User: The target is mycothiol acetyltransferase from Grimontia, possibly one domain of it: MNVLVRNASLQDVSNIAQIHVDAWIQTYEGLIPEDYIKAQTLEKREALWRKIISKNLAHVLVAEQNHSLIGFASFGQDVDSPTPNSYELTSIYLLPQATGRGVGKALYSECEKRLQHLQAESVSLWVLDTNHRAINFYNKLGFEATGKSNKERSGNITLNDLEMVKRLDIS

The starting binder is a nanobody: QVQLQESGGGLVQPGGSLRLSCAASGSVSRHDDMGWYRQAPGKQREPVAISDAFGDPTYAEPVKGRFTISRDNAQNKVYLQMNSLKPEDTAVYYCWLENPYTGRSSWGQGTQVTVSS

This is the structural model for those sequences.
């Protein structure tokens, strides 16, 4: 495995946005209504990531192989949490062809190193309850369900996100 | 689930002011965009003012310079200060939030604003 994980820059915005669109289609086809998936356009993703990166609003890492981006992750401090030093993993996505090769683990491992350096005591995330592949991936990384969930209606179906948390050692 | 409750609507004369308030409860995310939409009779719901997840405000052109959005993240509230009101501002005003990473949204039940002389 010859994957480089590094900080994102503005030059990465278009590639990050494209990975976000493509990974969302692969991940949520059959789980979320197609019109909701399509409403998350490349233009929306570019605007989001350009703002985040240009204003340094979250930590964004990219995974690079053979001079091409194959994945990205983002995390930030959860300033509204009553628990101090709580962080949230807001995104972790890979191109379809990069899955199953340890790239997700490598990307998360670098995120965790950064979180430990930032003195994070925990990192949380939200995952669609029917996304069993992602839940299994997070379990293997040491995340555990907290029992908290969030339901919302999306057209004629109900979507339910589960909270998962990992406690981190402080060095 | 997020619940949104608006207040502060009412009847006002042209040139007057109103302040709308919205309290969000439940599973509110710090990443949510929050703001206000409105719907006049016989028209489609349209955005009025949005405070994005990062604190940057955006306003519809007809309200720029007259309306000010503000946000209290500690109390999960969003406010709309509406000055120099015009009859064209008459509408039901809806509080709204949306997670920009997922596109999932919630709506309040609306509060009526009527500007009439």
């Amino acid at each position: 495995m010859n994957v480089l994980v590094r900080n994102a820059s503005l030059q990465d915005v278009s590639n990050i946005a494209q990975i976000h669109v493509d990974a969302w289609i692969q991940t949520y086809e059959g789980l979320i209504p197609e019109d909701y998936i399509k409403a998350q356009t490349l233009e929306k993703r570019e605007a989001l990531w350009r703002k985040i990166i240009s204003k340094n609003l979250a930590h964004v890492l990219v995974a690079e192989q053979n001079h091409s981006l194959i994945g990205f992750a983002s995390f930030g401090q959860d300033v509204d949490s009553p628990t101090p030093n709580s962080y949230e993993l807001t995104s972790i996505y890979l191109l379809p062809q990069a899955t199953g090769r340890g790239v997700g683990k490598a990307l998360y491992s670098e995120c965790e190193k950064r979180l430990q350096h930032l003195q994070a005591e925990s990192v949380s995330l939200w995952v669609l309850d029917t996304n069993h592949r992602a839940i299994n991936f997070y379990n293997k990384l040491g995340f555990e369900a907290t029992g908290k969930s969030n339901k919302e209606r999306s057209g004629n179906i109900t979507l339910n996100d589960l909270e998962m948390v990992k406690r981190l050692d402080i060095s | 689930q997020v619940q949104l409750q608006e207040s502060g609507g009412g009847l006002v004369q042209p040139g007057g002011s109103l302040r709308l308030s919205c309290a969000a409860s439940g599973s509110v995310s710090r990443h949510d965009d929050m703001g206000w939409y409105r719907q006049a009779p016989g028209k489609q719901r349209e955005p009025v003012a949005i405070s994005d997840a990062f604190g940057d405000p955006t306003y519809a052109e007809p309200v720029k310079g007259r309306f000010t959005i503000s946000r209290d993240n500690a109390q999960n509230k969003v406010y709309l200060q509406m000055n120099s009101l015009k009859p064209e501002d008459t509408a039901v005003y809806y509080c709204w939030l949306e997670n920009p990473y997922t596109g999932r949204s919630s709506w309040g039940q609306g509060t009526q604003v009527t500007v009439s002389s």

How does it sit, numbering each chain sequentially?

Expert: In CDR1, Arg30 forms salt bridges with target Asp78 and Glu88. In CDR2, Phe54 rests against target Lys51, Ile52 and Leu57, while Asp52 and Asp56 pair with that lysine. CDR3 sets Tyr101 among target Leu48, Trp49, Ile52 and Thr90, and pairs Arg104 with target Asp161. All structures and outcomes here are model predictions, so experiments might disagree.

User: What does the first trial, Arg30Thr/Tyr101Ser/Thr102Tyr, do?

Expert: Predicted affinity falls sharply, and no reliable pose emerges. Threonine cannot keep Arg30's salt bridges, and serine lacks the ring that Tyr101 lays against the target's helix. Either could matter, as could the added bulk at binder position 102.

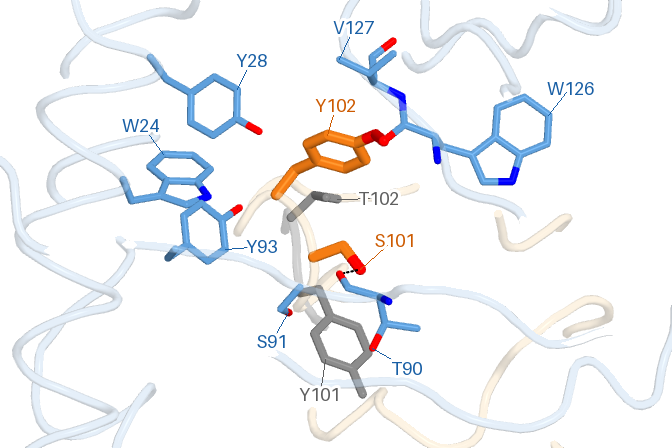
Tyr101Ser/Thr102Tyr near target Trp24, Thr90 and Trp126, with old side chains gray, new ones orange and target residues blue. The close-ups each come from a single predicted structure, whose polar contacts are dashed; the text counts only contacts that most of the models share.

User: And Pro100Leu?

Expert: It is predicted to be tolerated, without a gain. Leucine touches target Leu48 as proline does, while binder Tyr101 loses its contact with that residue. The starting sequence remains the working design.

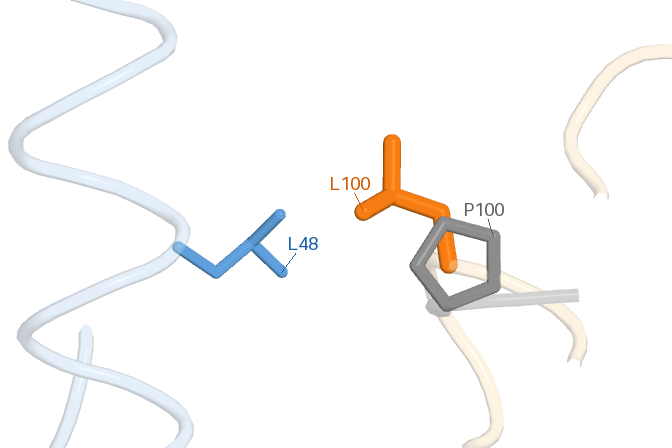
Pro100Leu beside target Leu48.

User: What about Ser27Thr in CDR1?

Expert: This is expected to be a weaker binder. Ser27 lies against target Asn150, and threonine's extra methyl may fit poorly there, but the variant has no dependable pose to confirm that.

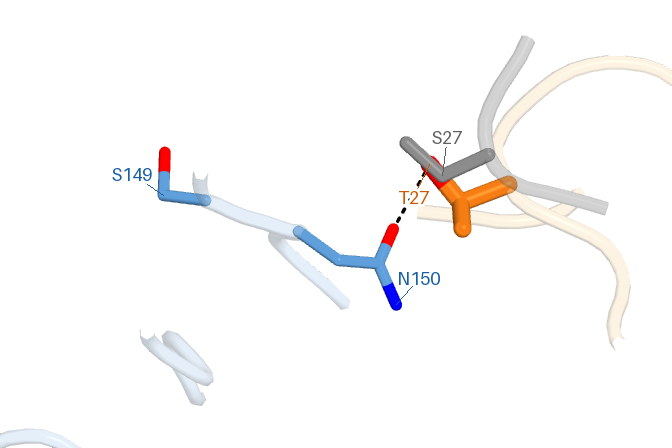
Ser27Thr beside target Ser149 and Asn150.

User: How does Arg30Gln/Tyr101Glu/Ser105Tyr fare?

Expert: It is a large predicted loss, with the binder's placement uncertain. Arg30's charge disappears, and an acid replaces Tyr101 at a mostly hydrophobic target patch, where shedding water would probably be costly. Binder Ser105 only grazes target Glu152 beforehand. The three effects cannot be separated.

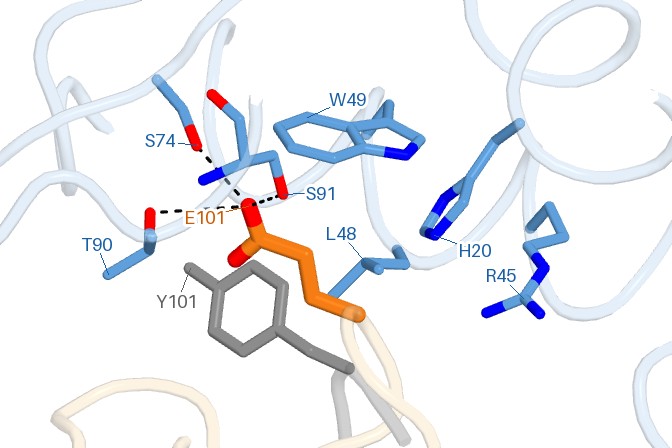
Tyr101Glu among target Arg45, Leu48, Trp49 and Thr90.

User: What happens with Phe54Trp?

Expert: Predicted affinity rises, and this becomes the working design. Tryptophan meets the same target residues, Lys51, Ile52 and Leu57, and its larger ring plausibly covers their hydrocarbon surfaces more fully. The gain comes despite binder Tyr101 losing contact with target Leu48.

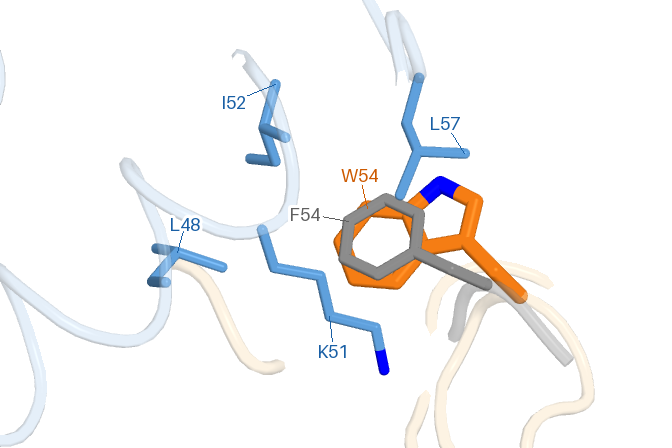
Phe54Trp near target Leu48, Lys51, Ile52 and Leu57.

User: And Arg30Lys/Thr102Arg/Ser105His?

Expert: The set is predicted to stabilize the complex and is carried forward. Lys30 hydrogen-bonds to target Val79 and Asp80. Position 102 trades target Trp24 and Tyr36 for packing on Trp126 and a salt bridge with Asp161. His105 packs and hydrogen-bonds with target Tyr36, which binder Arg104 releases. Any of these could contribute.

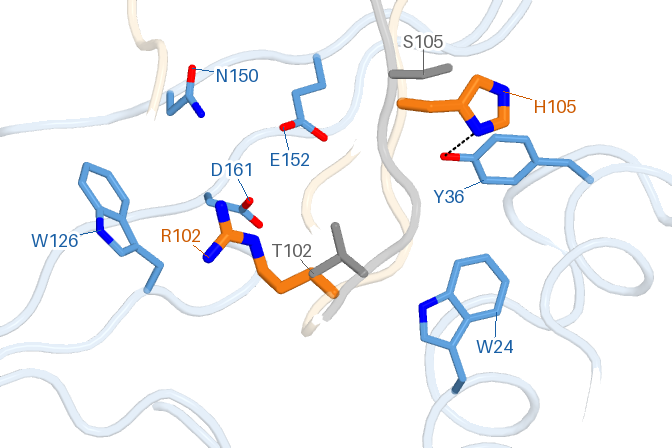
Thr102Arg/Ser105His near target Tyr36, Trp126 and Asp161.

User: What does Pro100Ile do?

Expert: It is predicted to be advantageous and joins the working design. Isoleucine keeps the backbone hydrogen bond to target Arg45 and adds packing against Leu48, which proline lacks in this background. Since leucine brings no gain earlier, isoleucine's branching may suit the spot, though the surrounding sequence also differs.

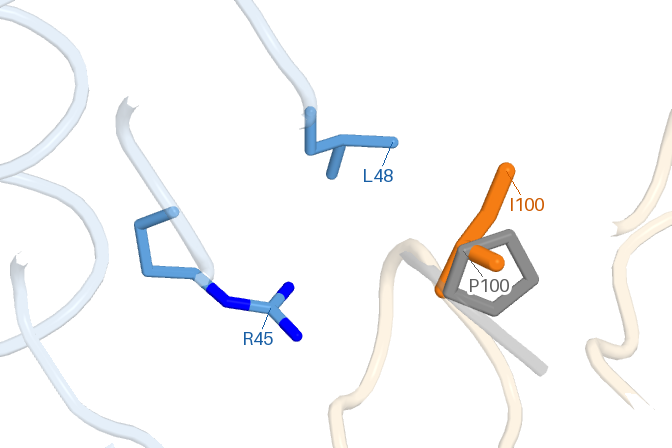
Pro100Ile beside target Arg45 and Leu48.

User: How about Trp54Phe/Arg102Ser/His105Gly?

Expert: Predicted affinity falls. Each side chain shrinks and gives something up: Phe54 misses target Leu48, Ser102 cannot pair with target Asp161, and Gly105 only brushes target Tyr36. Thinner contact overall is a likely cause.

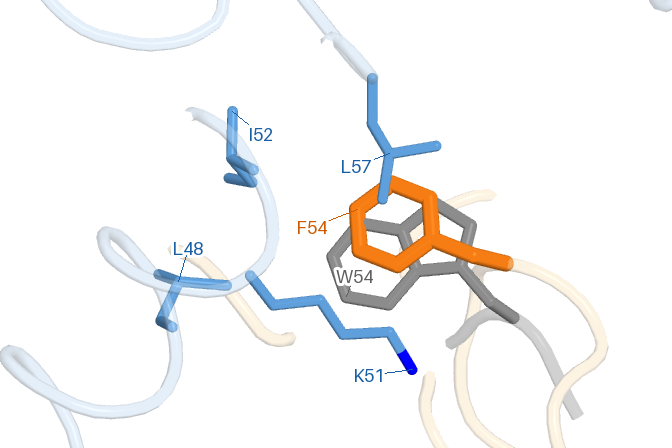
Trp54Phe near target Leu48, Lys51, Ile52 and Leu57.

User: What comes of Glu98Ile/Tyr101Phe/Arg104Lys, all in CDR3?

Expert: It is predicted to be very damaging, and the pose shifts. Ile98 finds hydrophobic contacts but forfeits glutamate's salt bridges to target Lys44 and Arg45. Lys104, although still positive, loses arginine's bridges to target Glu152 and Asp161. Phe101 retains the ring's packing, so the lost charge pairs seem the likelier explanation.

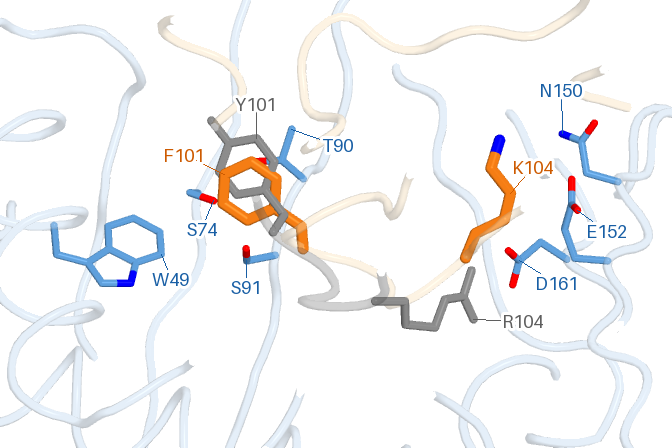
Tyr101Phe/Arg104Lys near target Trp49, Thr90, Glu152 and Asp161.

User: And Lys30Arg/Gly103Asp/Arg104Ser?

Expert: This is expected to be a much weaker binder. Arg30 adds a salt bridge to target Glu88, and Asp103 pairs with target Lys44 and Arg45. Ser104, however, replaces arginine's salt bridges and its packing on target Tyr28 and Leu159 with hydrogen bonds alone. That suggests Arg104 matters, although Asp103 might also compete with binder Glu98 for the same partners.

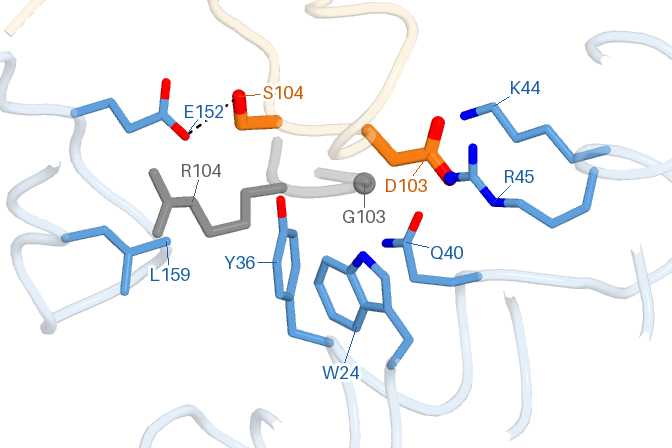
Gly103Asp/Arg104Ser near target Lys44, Arg45, Glu152 and Leu159.

User: What about Val28Ser/Glu98Trp/Arg102Tyr?

Expert: Predicted affinity drops steeply, leaving no trustworthy pose. Bulky aromatics replace the binder's charged partners for target Lys44, Arg45 and Asp161, which may cost both attraction and fit. Binder Val28 has no steady target contact, so any effect there is probably indirect.

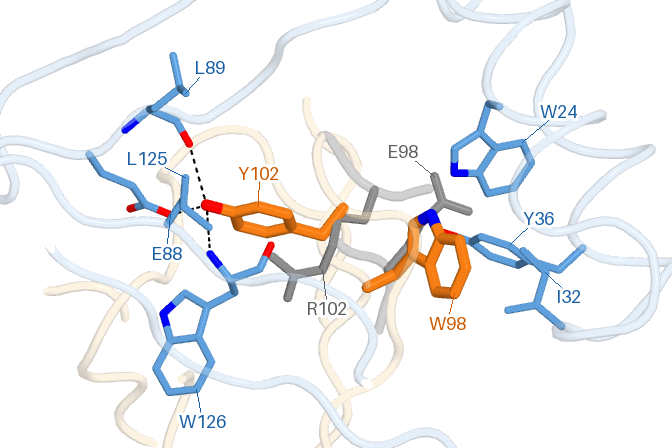
Glu98Trp/Arg102Tyr near target Trp24, Tyr36, Glu88 and Trp126.

User: How does Ser27Arg/Gly103Glu/Ser106Asn do?

Expert: It is a predicted loss. Arg27 leans on target Asn150, Glu103 pairs with target Arg45, and Asn106 reaches target Glu152 and Arg153. Meanwhile, binder Glu98 and Ile100 lose their hydrogen bonds to target Gln40 and Arg45. The contacts do not clearly explain the result.

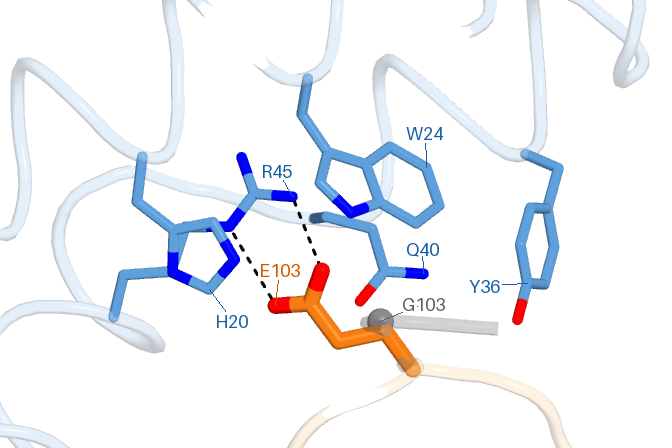
Gly103Glu among target Trp24, Tyr36, Gln40 and Arg45.

User: And Asp56Arg/Asn99Tyr/Gly103Leu?

Expert: These mutations are predicted to destabilize the complex severely, and the binder cannot be placed with confidence. Asp56 pairs with target Lys51, so reversing its charge probably brings repulsion. Larger side chains at binder positions 99 and 103 could also disturb CDR3.

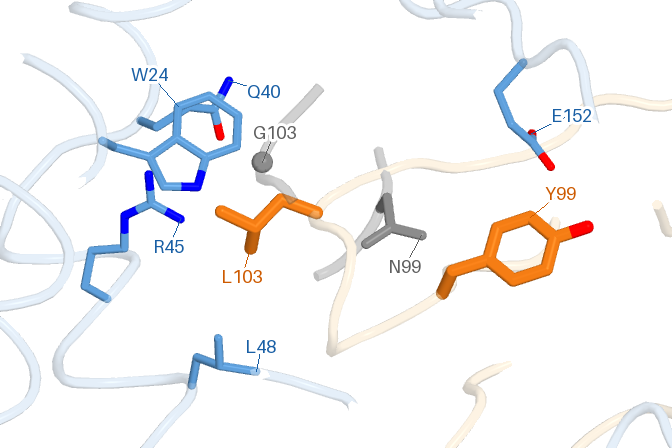
Asn99Tyr/Gly103Leu near target Trp24, Gln40 and Arg45.

User: What does Arg102Leu do alone?

Expert: Predicted affinity is about unchanged, so the working design keeps arginine. Leucine gives up the salt bridge to target Asp161 and settles against Trp126. Hydrophobic packing apparently compensates, which suggests this charge is dispensable.

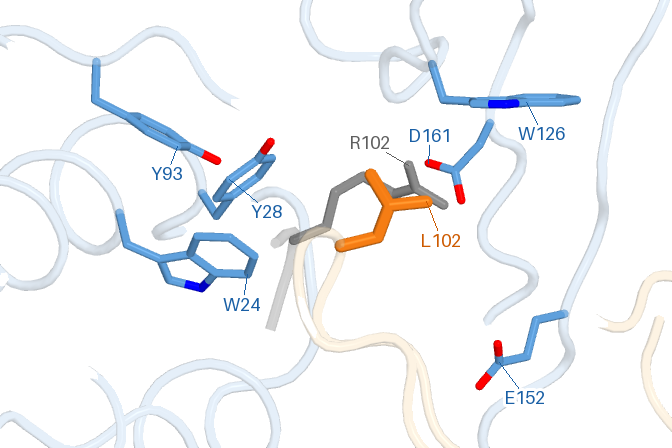
Arg102Leu near target Trp24, Trp126 and Asp161.

User: What about His31Lys/Arg102Leu/Gly103Asn?

Expert: This is expected to be a stronger binder and becomes the working design. Where His31 hydrogen-bonds to target Glu88, Lys31 forms salt bridges with both Asp80 and Glu88. Asn103 goes beyond glycine's backbone bond to target Gln40, touching Trp24 and hydrogen-bonding to Gln40 and Arg45. Since Arg102Leu alone is neutral, the gain probably involves one or both of the other mutations.

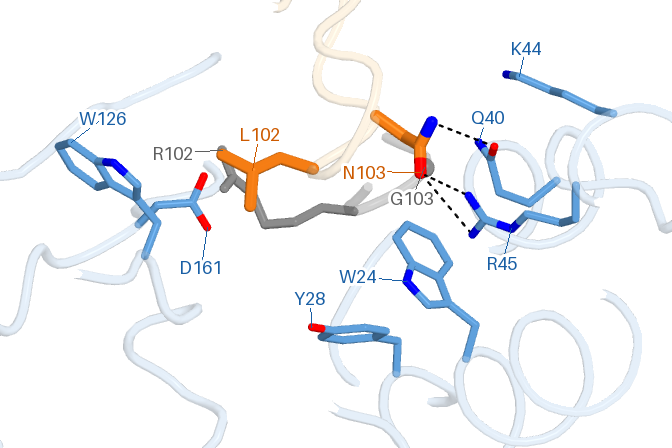
Arg102Leu/Gly103Asn near target Trp24, Gln40, Arg45 and Trp126.

User: How does Lys31Leu/Trp54Phe/His105Ser fare?

Expert: The predicted loss is large, and the pose is unresolved. Leucine cannot pair with target Asp80 and Glu88, phenylalanine undoes an earlier predicted gain, and serine removes the ring lying against target Tyr36. All three CDRs may suffer at once.

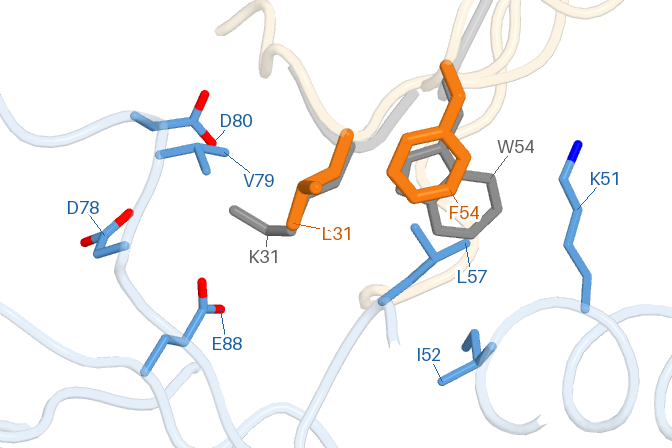
Lys31Leu/Trp54Phe, laid onto the earlier design's pose, near target Lys51, Ile52, Asp80 and Glu88.

User: And Lys30Thr/Leu102Tyr/Asn103Trp?

Expert: The combination is predicted to be damaging. Thr30 and Tyr102 hydrogen-bond to target Asp80 and Glu88, respectively, and Trp103 spreads across target Trp24, Tyr36, Leu128 and Leu159. But Asn103's hydrogen bonds vanish, binder Lys31 loses target Asp80, and binder Arg104 leaves target Leu159. The new contacts may displace more useful ones.

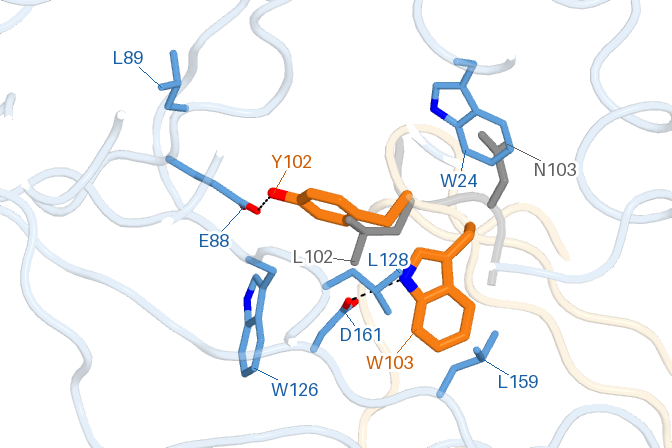
Leu102Tyr/Asn103Trp near target Glu88, Trp126, Leu128 and Leu159.

User: Which design is best overall?

Expert: It is the working design from trial 15: QVQLQESGGGLVQPGGSLRLSCAASGSVSKKDDMGWYRQAPGKQREPVAISDAWGDPTYAEPVKGRFTISRDNAQNKVYLQMNSLKPEDTAVYYCWLENIYLNRHSWGQGTQVTVSS

It carries Arg30Lys/His31Lys/Phe54Trp/Pro100Ile/Thr102Leu/Gly103Asn/Ser105His, has a confidently modelled interface, and is expected to be a much stronger binder than the start.

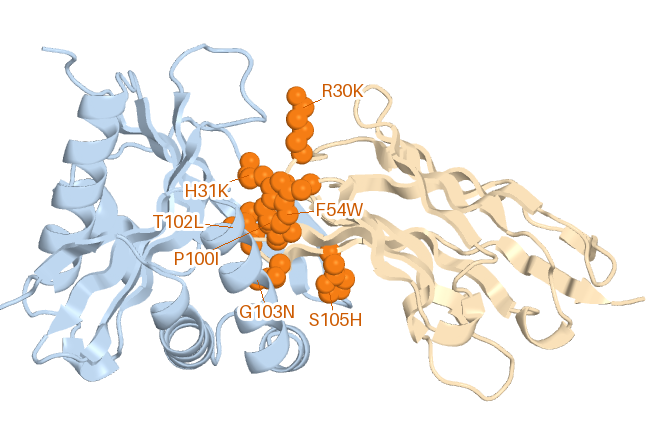
The whole final complex, with the target pale blue, the binder pale orange and side chains that differ from the start as orange spheres.

User: What does this target want from a binder?

Expert: The predictions favor hydrophobic packing flanked by matched charges. The clearest evidence, from single mutations, supports binder Trp54 against target Lys51, Ile52 and Leu57, and binder Ile100 against target Leu48. Binder position 102 accepts either arginine or leucine, and position 27 prefers serine to threonine.

The rest is inferred from combined mutations and contacts. The binder appears to need an aromatic ring at 101, lysine at 31 facing target Asp80 and Glu88, and arginine at 104 facing target Asp161. Acids at binder positions 52, 56 and 98 suit target Lys51 and Lys44. A compact polar asparagine at 103 fits target Gln40 and Arg45, and histidine at 105 fits target Tyr36.

The predictions disfavor removing or reversing those charges, stripping the ring from 101, and combinations that put acidic or bulky residues at 103. Extra contacts do not ensure a predicted gain, especially when established ones give way.